# Substitutions in a minibinder against a DUF2461 domain-containing protein

A loop tryptophan, followed by a phenylalanine and two prolines, marks the site examined here on a DUF2461 domain-containing protein from Sphingobacteriaceae. The binder is a largely helical minibinder of 89 residues, whose starting design the model cannot place reliably on the target. Every structure and binding effect described here is predicted by computation rather than measured.

Target sequence, possibly one domain of the protein: MIASSTLTFLKSVAENNNREWFQDHKSEYTAARENVLDFTGKVIKGLARFDPSIPSDLPAKDCVMRIYRDIRFSKDKSPLKTNFGIAISSAGKNFKGPGYYVHIKPGECFIAGGSWFPPADELKSIRQEIDYNAEDWHRVIDDPEFVSLFGRPDTEGKLRTAPKGYTPDHPEIEFLKLKSFTMLRKVSERDLTSDESVEYVTGMFEKLYPFMLFLRNAIS

Starting binder sequence: SKAERLAELLKEKADNEIVELLAALIFYADGEEIVVEPVVTEEGYTLTEEQAEQVLKAVENPDKLEHVLDKHATDEQRETVYKILSEVA

The two are predicted to dock like this:
Amino acid sequence: MIASSTLTFLKSVAENNNREWFQDHKSEYTAARENVLDFTGKVIKGLARFDPSIPSDLPAKDCVMRIYRDIRFSKDKSPLKTNFGIAISSAGKNFKGPGYYVHIKPGECFIAGGSWFPPADELKSIRQEIDYNAEDWHRVIDDPEFVSLFGRPDTEGKLRTAPKGYTPDHPEIEFLKLKSFTMLRKVSERDLTSDESVEYVTGMFEKLYPFMLFLRNAIS
Amino acid sequence: SKAERLAELLKEKADNEIVELLAALIFYADGEEIVVEPVVTEEGYTLTEEQAEQVLKAVENPDKLEHVLDKHATDEQRETVYKILSEVA
């Protein structure tokens, strides 16, 4: 489970986002990161029970996002992220293809999965799968339980006009205009800090798995 | 121009993977779907001034740049990208 002290640490980072404070509180960061690594290892083992693309021995350290921001071009000069991010795919956070994500941020926790801004060839393959196999697509995304848990696909970066090769009146055009194929579910801090947190998160990801499988089959 | 300087810095300081990564940023820009292929030369991959200008436009969203580099770049490639971009600024 995520410790309450990990969330408290992130609140303190948000209030004291500077390098001097961070160096003075490095032991608190280390404890928070070790807690996130432990949680990640348990989630990986839970994912491996239903998703054969996830190795049960995938190192947790390869899935936990860095806490440092790169501020060289940012108007916001805060050097640290105010969240922990966990990205799990077949080879960790840098793997191309669909992945699972846990966002740990006070007041803004969520889980997610899918293809976040896939490369052009994968995007083309996903669009072709939706075009050619729309019934299979809708069987997944229109399932009442799936919709109740995850809502509709996220629209970040959606094209304003139809992508090349598709007409504006295509039946699936609003999905074909997506540049990412991700489902998100807001969760409470309690969902992540409870004794059942690993089972809750992996149970939600198991419910997401048909969507993950559709995307993997599209890009295979 | 900044685009000319970026194109020159890529010839001097970037391997083919860095040039491909920068070209790919154009594709990830919000509301656009432009696939840019680097120019192949005897010395490796490069970008035209027009393509370099498209890269500079795409990186105007620093949160998007950070997200794309987090997903697609090694730590070394990230440092090279930011070093090149800061030398253009």

Substitutions are always in the binder. Each variant is compared with the parent sequence, meaning the best design up to that point.

(1) K71W in helix 4 and Y82E in helix 5 leave predicted binding about the same. W71 lies against target M65, Y101 and W116. E82 forms a salt bridge and a backbone hydrogen bond with target R72, but approaches the similarly negative target D70. Gains and costs may cancel, although the uncertain starting pose prevents a comparison of contacts. Neither substitution is kept.

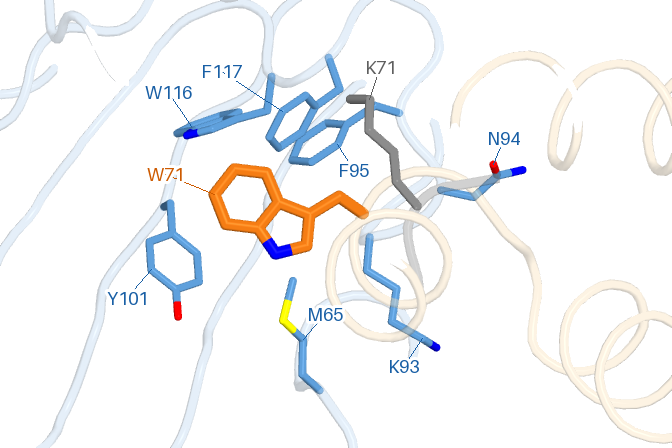
K71W near target M65, Y101 and W116, with the old side chain gray, the new one orange and target residues blue. Throughout, dashed lines are the polar contacts of just the one model drawn; the text counts only contacts that most of the models share.

(2) E33W, in a binder loop, is expected to hurt. It exchanges a negative charge for a large aromatic ring. The binder's placement is uncertain both before and after, so contacts cannot explain the decline. The starting design remains the parent sequence.

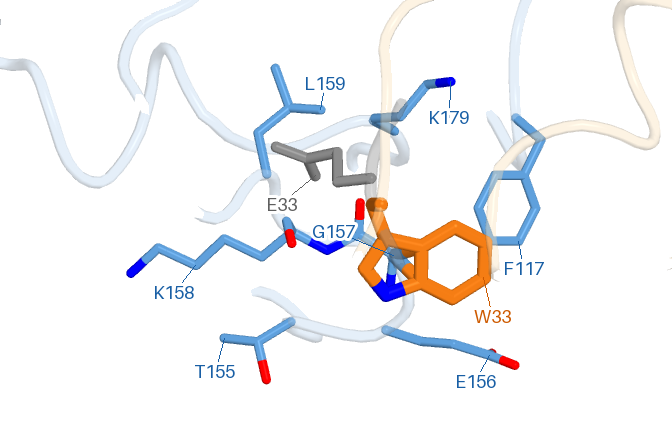
E33W near target E156, L159 and K179, with the old binder overlaid on the new pose.

(3) F27N, in helix 2, makes the design far more likely to bind, by the model. The binder now has a defined position, with a backbone hydrogen bond from N27 to target K179. A backbone bond does not itself call for asparagine, so the benefit may come from removing a bulky ring that hinders a close approach. This variant becomes the parent sequence.

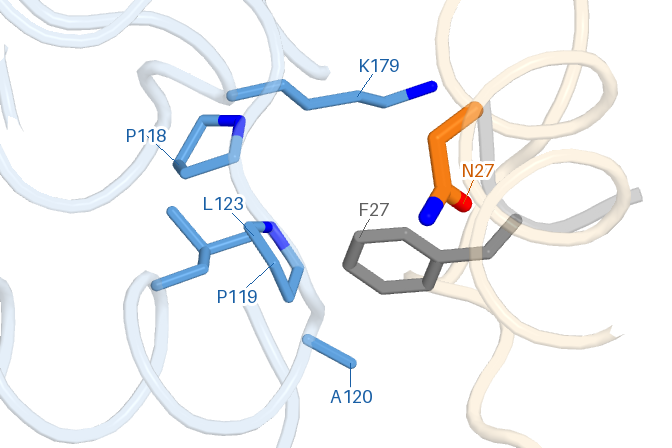
F27N beside target P118, P119, L123 and K179.

(4) With E32L in a loop and E66R in helix 4, the modelled interaction gets much weaker. In the parent sequence, E32 grazes target L159 and K179, and E66 rests against target D70. The variant can no longer be placed reliably. Losing two acids and adding an arginine plausibly suits this lysine- and arginine-rich site poorly, though the two effects cannot be separated. Both substitutions are dropped.

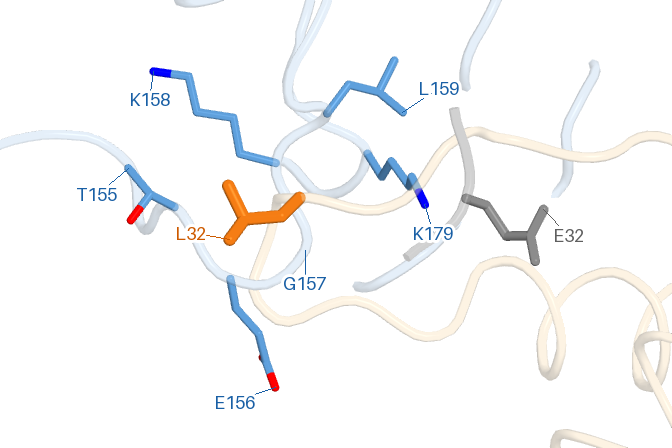
E32L near target K158, L159 and K179, with the variant overlaid on the earlier pose.

(5) The variant carrying D30L in helix 2 and I34E in the following loop is predicted to bind better. Position 30 makes no lasting contact as either residue, while position 34 trades a glancing contact with target L159 for one with target K164. An acid near that lysine may be favorable, but such faint contacts do not establish the cause. Both substitutions are carried forward.

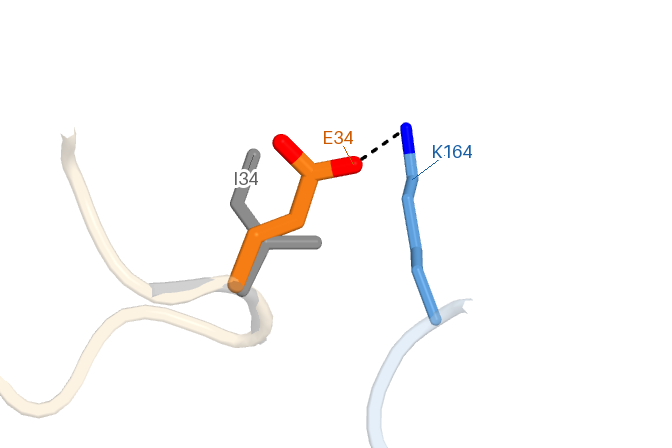
I34E beside target K164.

(6) N27Y in helix 2 and E33D in the loop are expected to hurt greatly. Y27 retains the backbone bond to target K179, adds packing against target F117 and L123, and hydrogen-bonds to the backbone of target P118. Position 33 stays at the margin. Meanwhile, binder E20, L21 and A24 all lose contact with target F95. Given the earlier result with phenylalanine, a ring at 27 probably disturbs the seating of helix 2 despite its local contacts. The parent sequence stands.

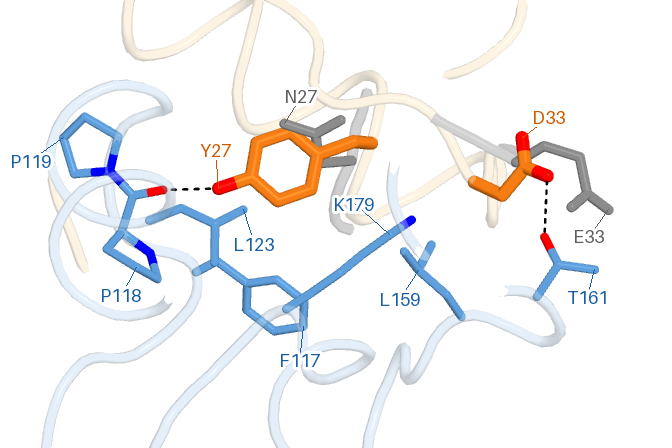
N27Y and E33D with target F117, P118, L123, L159, T161 and K179.

(7) With L21Q in helix 2 and Y82Q in helix 5, the design is predicted to bind far worse. Q21 gives up the leucine's contact with target F95, and binder E20 and A24 lose theirs too. Q82 still lies against target D70, R72 and F73, and adds a hydrogen bond to that aspartate. New polar contacts apparently fail to replace the nonpolar surface of leucine, tyrosine or both. The variant is set aside.

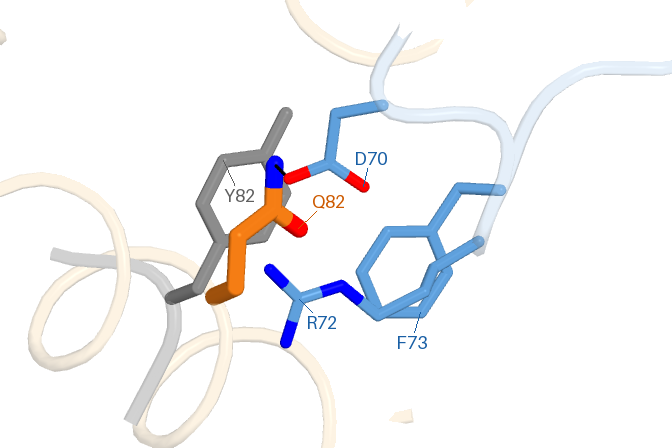
Y82Q against target D70, R72 and F73.

(8) R78D alone, in helix 5, makes binding much less likely, by the model. R78 forms a salt bridge with target D70 while sitting near the positive target R66. D78 reverses the arrangement, pairing with R66 and facing the aspartate's like charge. Binder E66 also loses its packing and hydrogen bond with target D70, and pairs with target R69. The inference is that the long, positive side chain helps hold this target loop in a way aspartate cannot. R78 is retained.

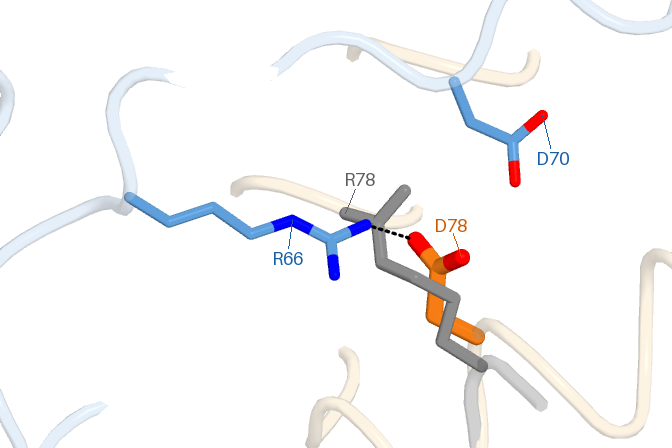
R78D with target R66 and D70.

(9) E17Y and Y28L, both in helix 2, weaken the modelled interaction sharply. Position 17 remains peripheral, and L28 meets the same target residues as the tyrosine: W116, F117 and E156. Elsewhere, hydrogen bonds disappear between binder H72 and the target F117 backbone, and between the binder D70 backbone and target K93. Leucine may fill the space less well than a flat ring, but E17Y could share the blame. Neither is kept.

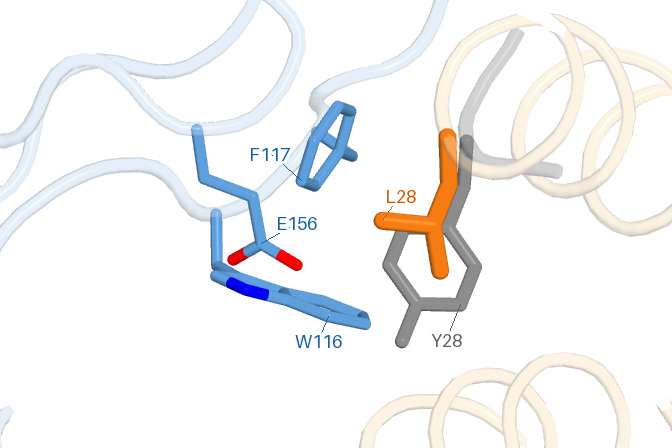
Y28L against target W116, F117 and E156.

(10) A24Q in helix 2 and K71F in helix 4 are expected to help. Where the lysine meets only target W116, F71 also reaches target M65 and Y101, a largely nonpolar group suited to an aromatic ring. Q24 hydrogen-bonds to the target F117 backbone and lies along P118 and P119, as helix 2 gives up its contacts with target F95. Either substitution could drive the gain, and both enter the parent sequence.

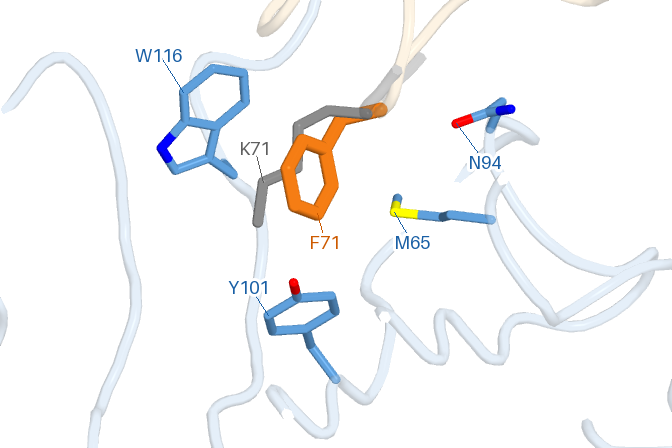
K71F among target M65, N94, Y101 and W116.

(11) E33D in the loop and E79R in helix 5 make little difference to predicted binding. D33 exchanges a salt bridge with target R160 for hydrogen bonds to target R160 and T161, and the backbone bonds to target K179 rearrange. R79 leaves the interface, losing a salt bridge with target R72 but also a repulsion from target D70. Each exchange may be roughly even. The parent sequence is unchanged.

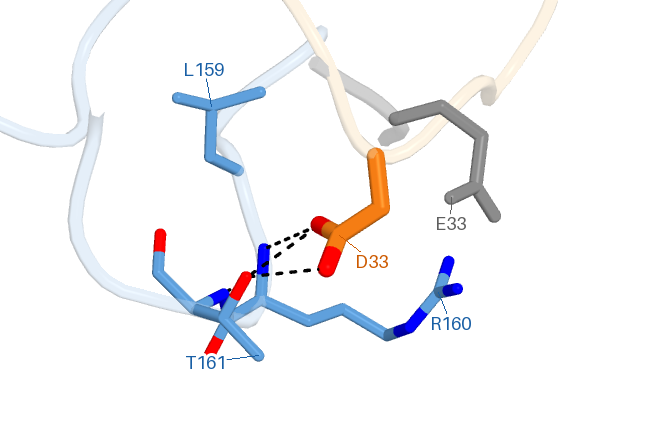
E33D beside target L159, R160 and T161.

(12) With Q24T in helix 2, the design is about as likely to bind as before, by the model. Threonine rests against target F117, without the glutamine's hydrogen bond to that residue's backbone or its contacts with target P118 and P119. Those interactions therefore appear replaceable. Q24 stays.

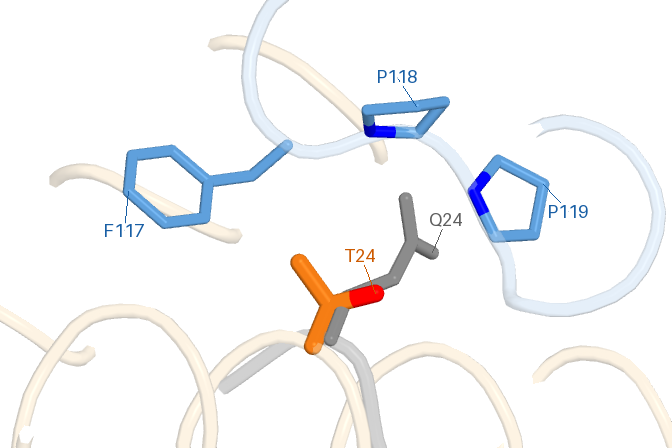
Q24T beside target F117, P118 and P119.

(13) The modelled interaction holds steady with E20Q in helix 2 and D75E in helix 5. Q20 keeps contact with target P119, shedding both a hydrogen bond to the target A120 backbone and a repulsion from target D121. The longer E75 turns a faint contact with target R66 into a salt bridge. These changes bring no evident net benefit, and neither is adopted.

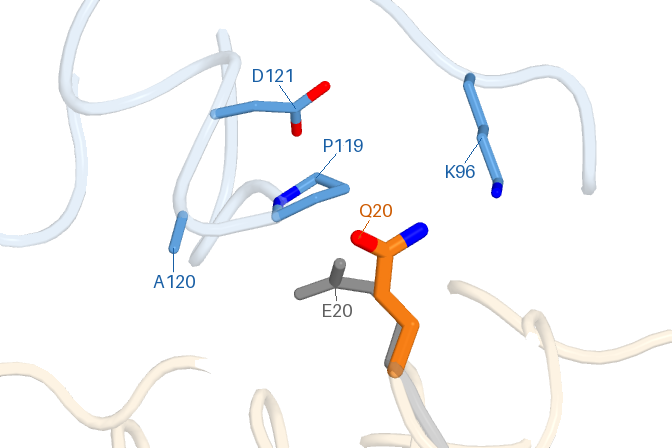
E20Q near target K96, P119, A120 and D121.

(14) V68I in helix 4 and A73H in the next loop give a design predicted to bind worse. Isoleucine, like valine, sits against target W116. H73 loses the alanine's backbone hydrogen bond to target N94, and the neighboring binder H72 loses its bond to the target F117 backbone. Added bulk at either position may displace this turn of the binder. The parent sequence is retained.

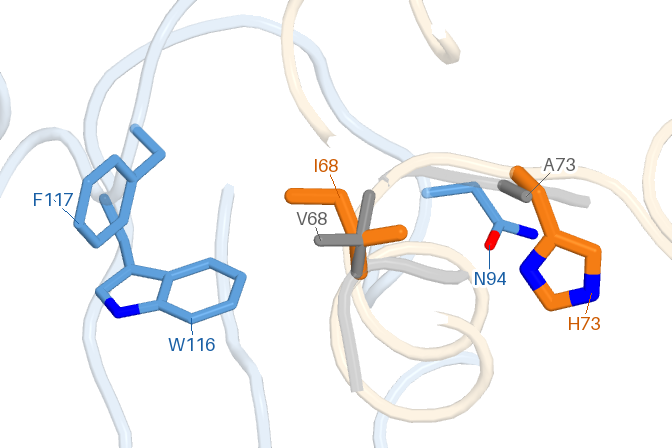
V68I and A73H with target N94, W116 and F117.

(15) E20N and Q24N, which shorten two side chains in helix 2, are expected to hurt. N20 no longer engages target P119 or A120. N24 keeps the bond to the target F117 backbone but leaves the two prolines. Since T24 also lacks those proline contacts at no evident cost, and the tolerated Q20 still reaches P119, position 20 is the likelier cause, though it is not tested alone. Both are discarded.

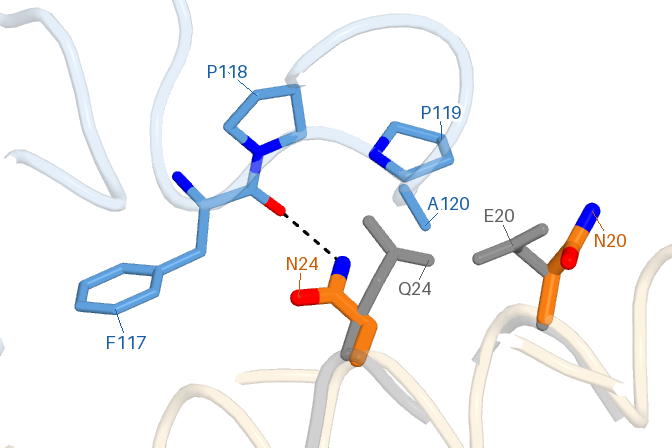
Q24N and E20N along target F117, P118, P119 and A120.

(16) With L65W and V68M, both in helix 4, the modelled interaction gets weaker. Despite its size, W65 only brushes target F73, against which the leucine fits closely. M68 maintains contact with target W116. The larger side chains may fit this face less well, and a new salt bridge from binder E66 to target R69 does not make up the difference. Neither is carried forward.

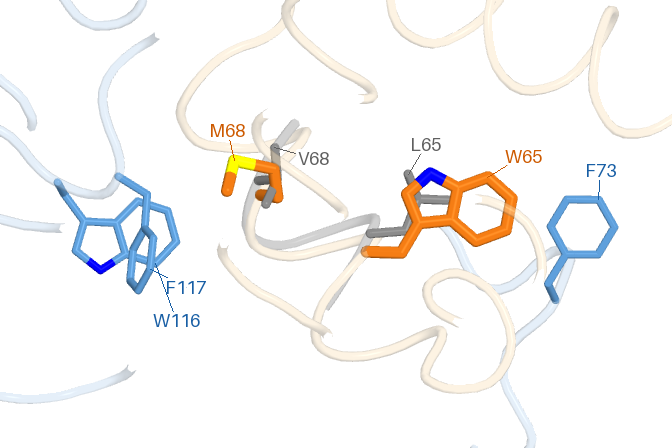
V68M and L65W with target F73, W116 and F117.

(17) The loop substitutions E34Q and V35M are expected neither to help nor to hurt. Q34 loses the salt bridge to target K164, while M35 covers target L123 and K179 as valine does. Binder E32 also loses its salt bridge with target R160, and binder E33 its backbone bond to target K179, suggesting some latitude in this loop's polar contacts. The parent sequence stays as it is.

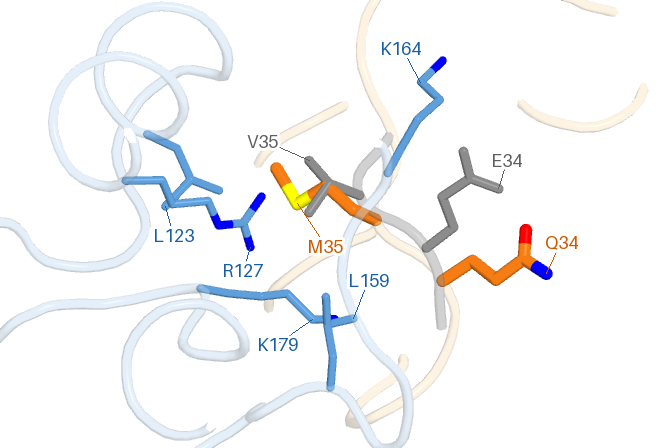
V35M and E34Q near target L123, L159, K164 and K179.

The best design overall is variant 10, which carries A24Q, F27N, D30L, I34E and K71F. It has a confidently modelled interface and is predicted to bind far better than the starting design.

Final binder sequence: SKAERLAELLKEKADNEIVELLAQLINYALGEEEVVEPVVTEEGYTLTEEQAEQVLKAVENPDKLEHVLDFHATDEQRETVYKILSEVA

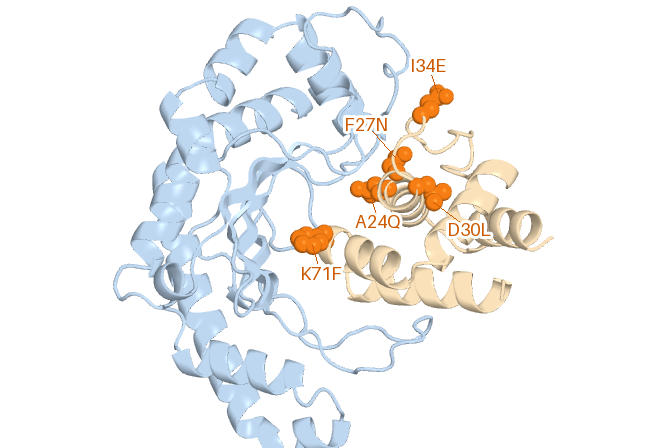
The whole final complex, with the target pale blue, the binder pale orange and side chains that differ from the start as orange spheres.

The predictions favor a binder that surrounds target W116 with aromatic and compact nonpolar side chains. Binder Y28, H67, V68, F71 and H72 do this, with F71 extending to target M65 and Y101. A second patch, around target F73, takes binder P62, L65, Y82 and L85. In helix 2, the favored pattern is a small polar residue at 27, whose backbone meets target K179, and probably a side chain at 20 long enough to reach target P119. Position 24 accepts glutamine or threonine.

Around these patches, the predictions favor acids facing the target's basic residues: binder E32 and E33 at R160, E34 at K164, D63 at R69, and binder D70 at K81. Some of these pairs appear individually dispensable. Binder position 78, facing target D70, favors arginine instead.

The clearest things to avoid, each supported by a single substitution, are an aromatic ring at 27, aspartate at 78 and, in the starting background, tryptophan at 33. Paired substitutions also argue against removing the acids at 32 and 66 together, placing glutamine at 21 and 82, combining E17Y with Y28L, and enlarging 68 along with 65 or 73. Extra local contacts do not ensure better predicted binding when others are lost elsewhere.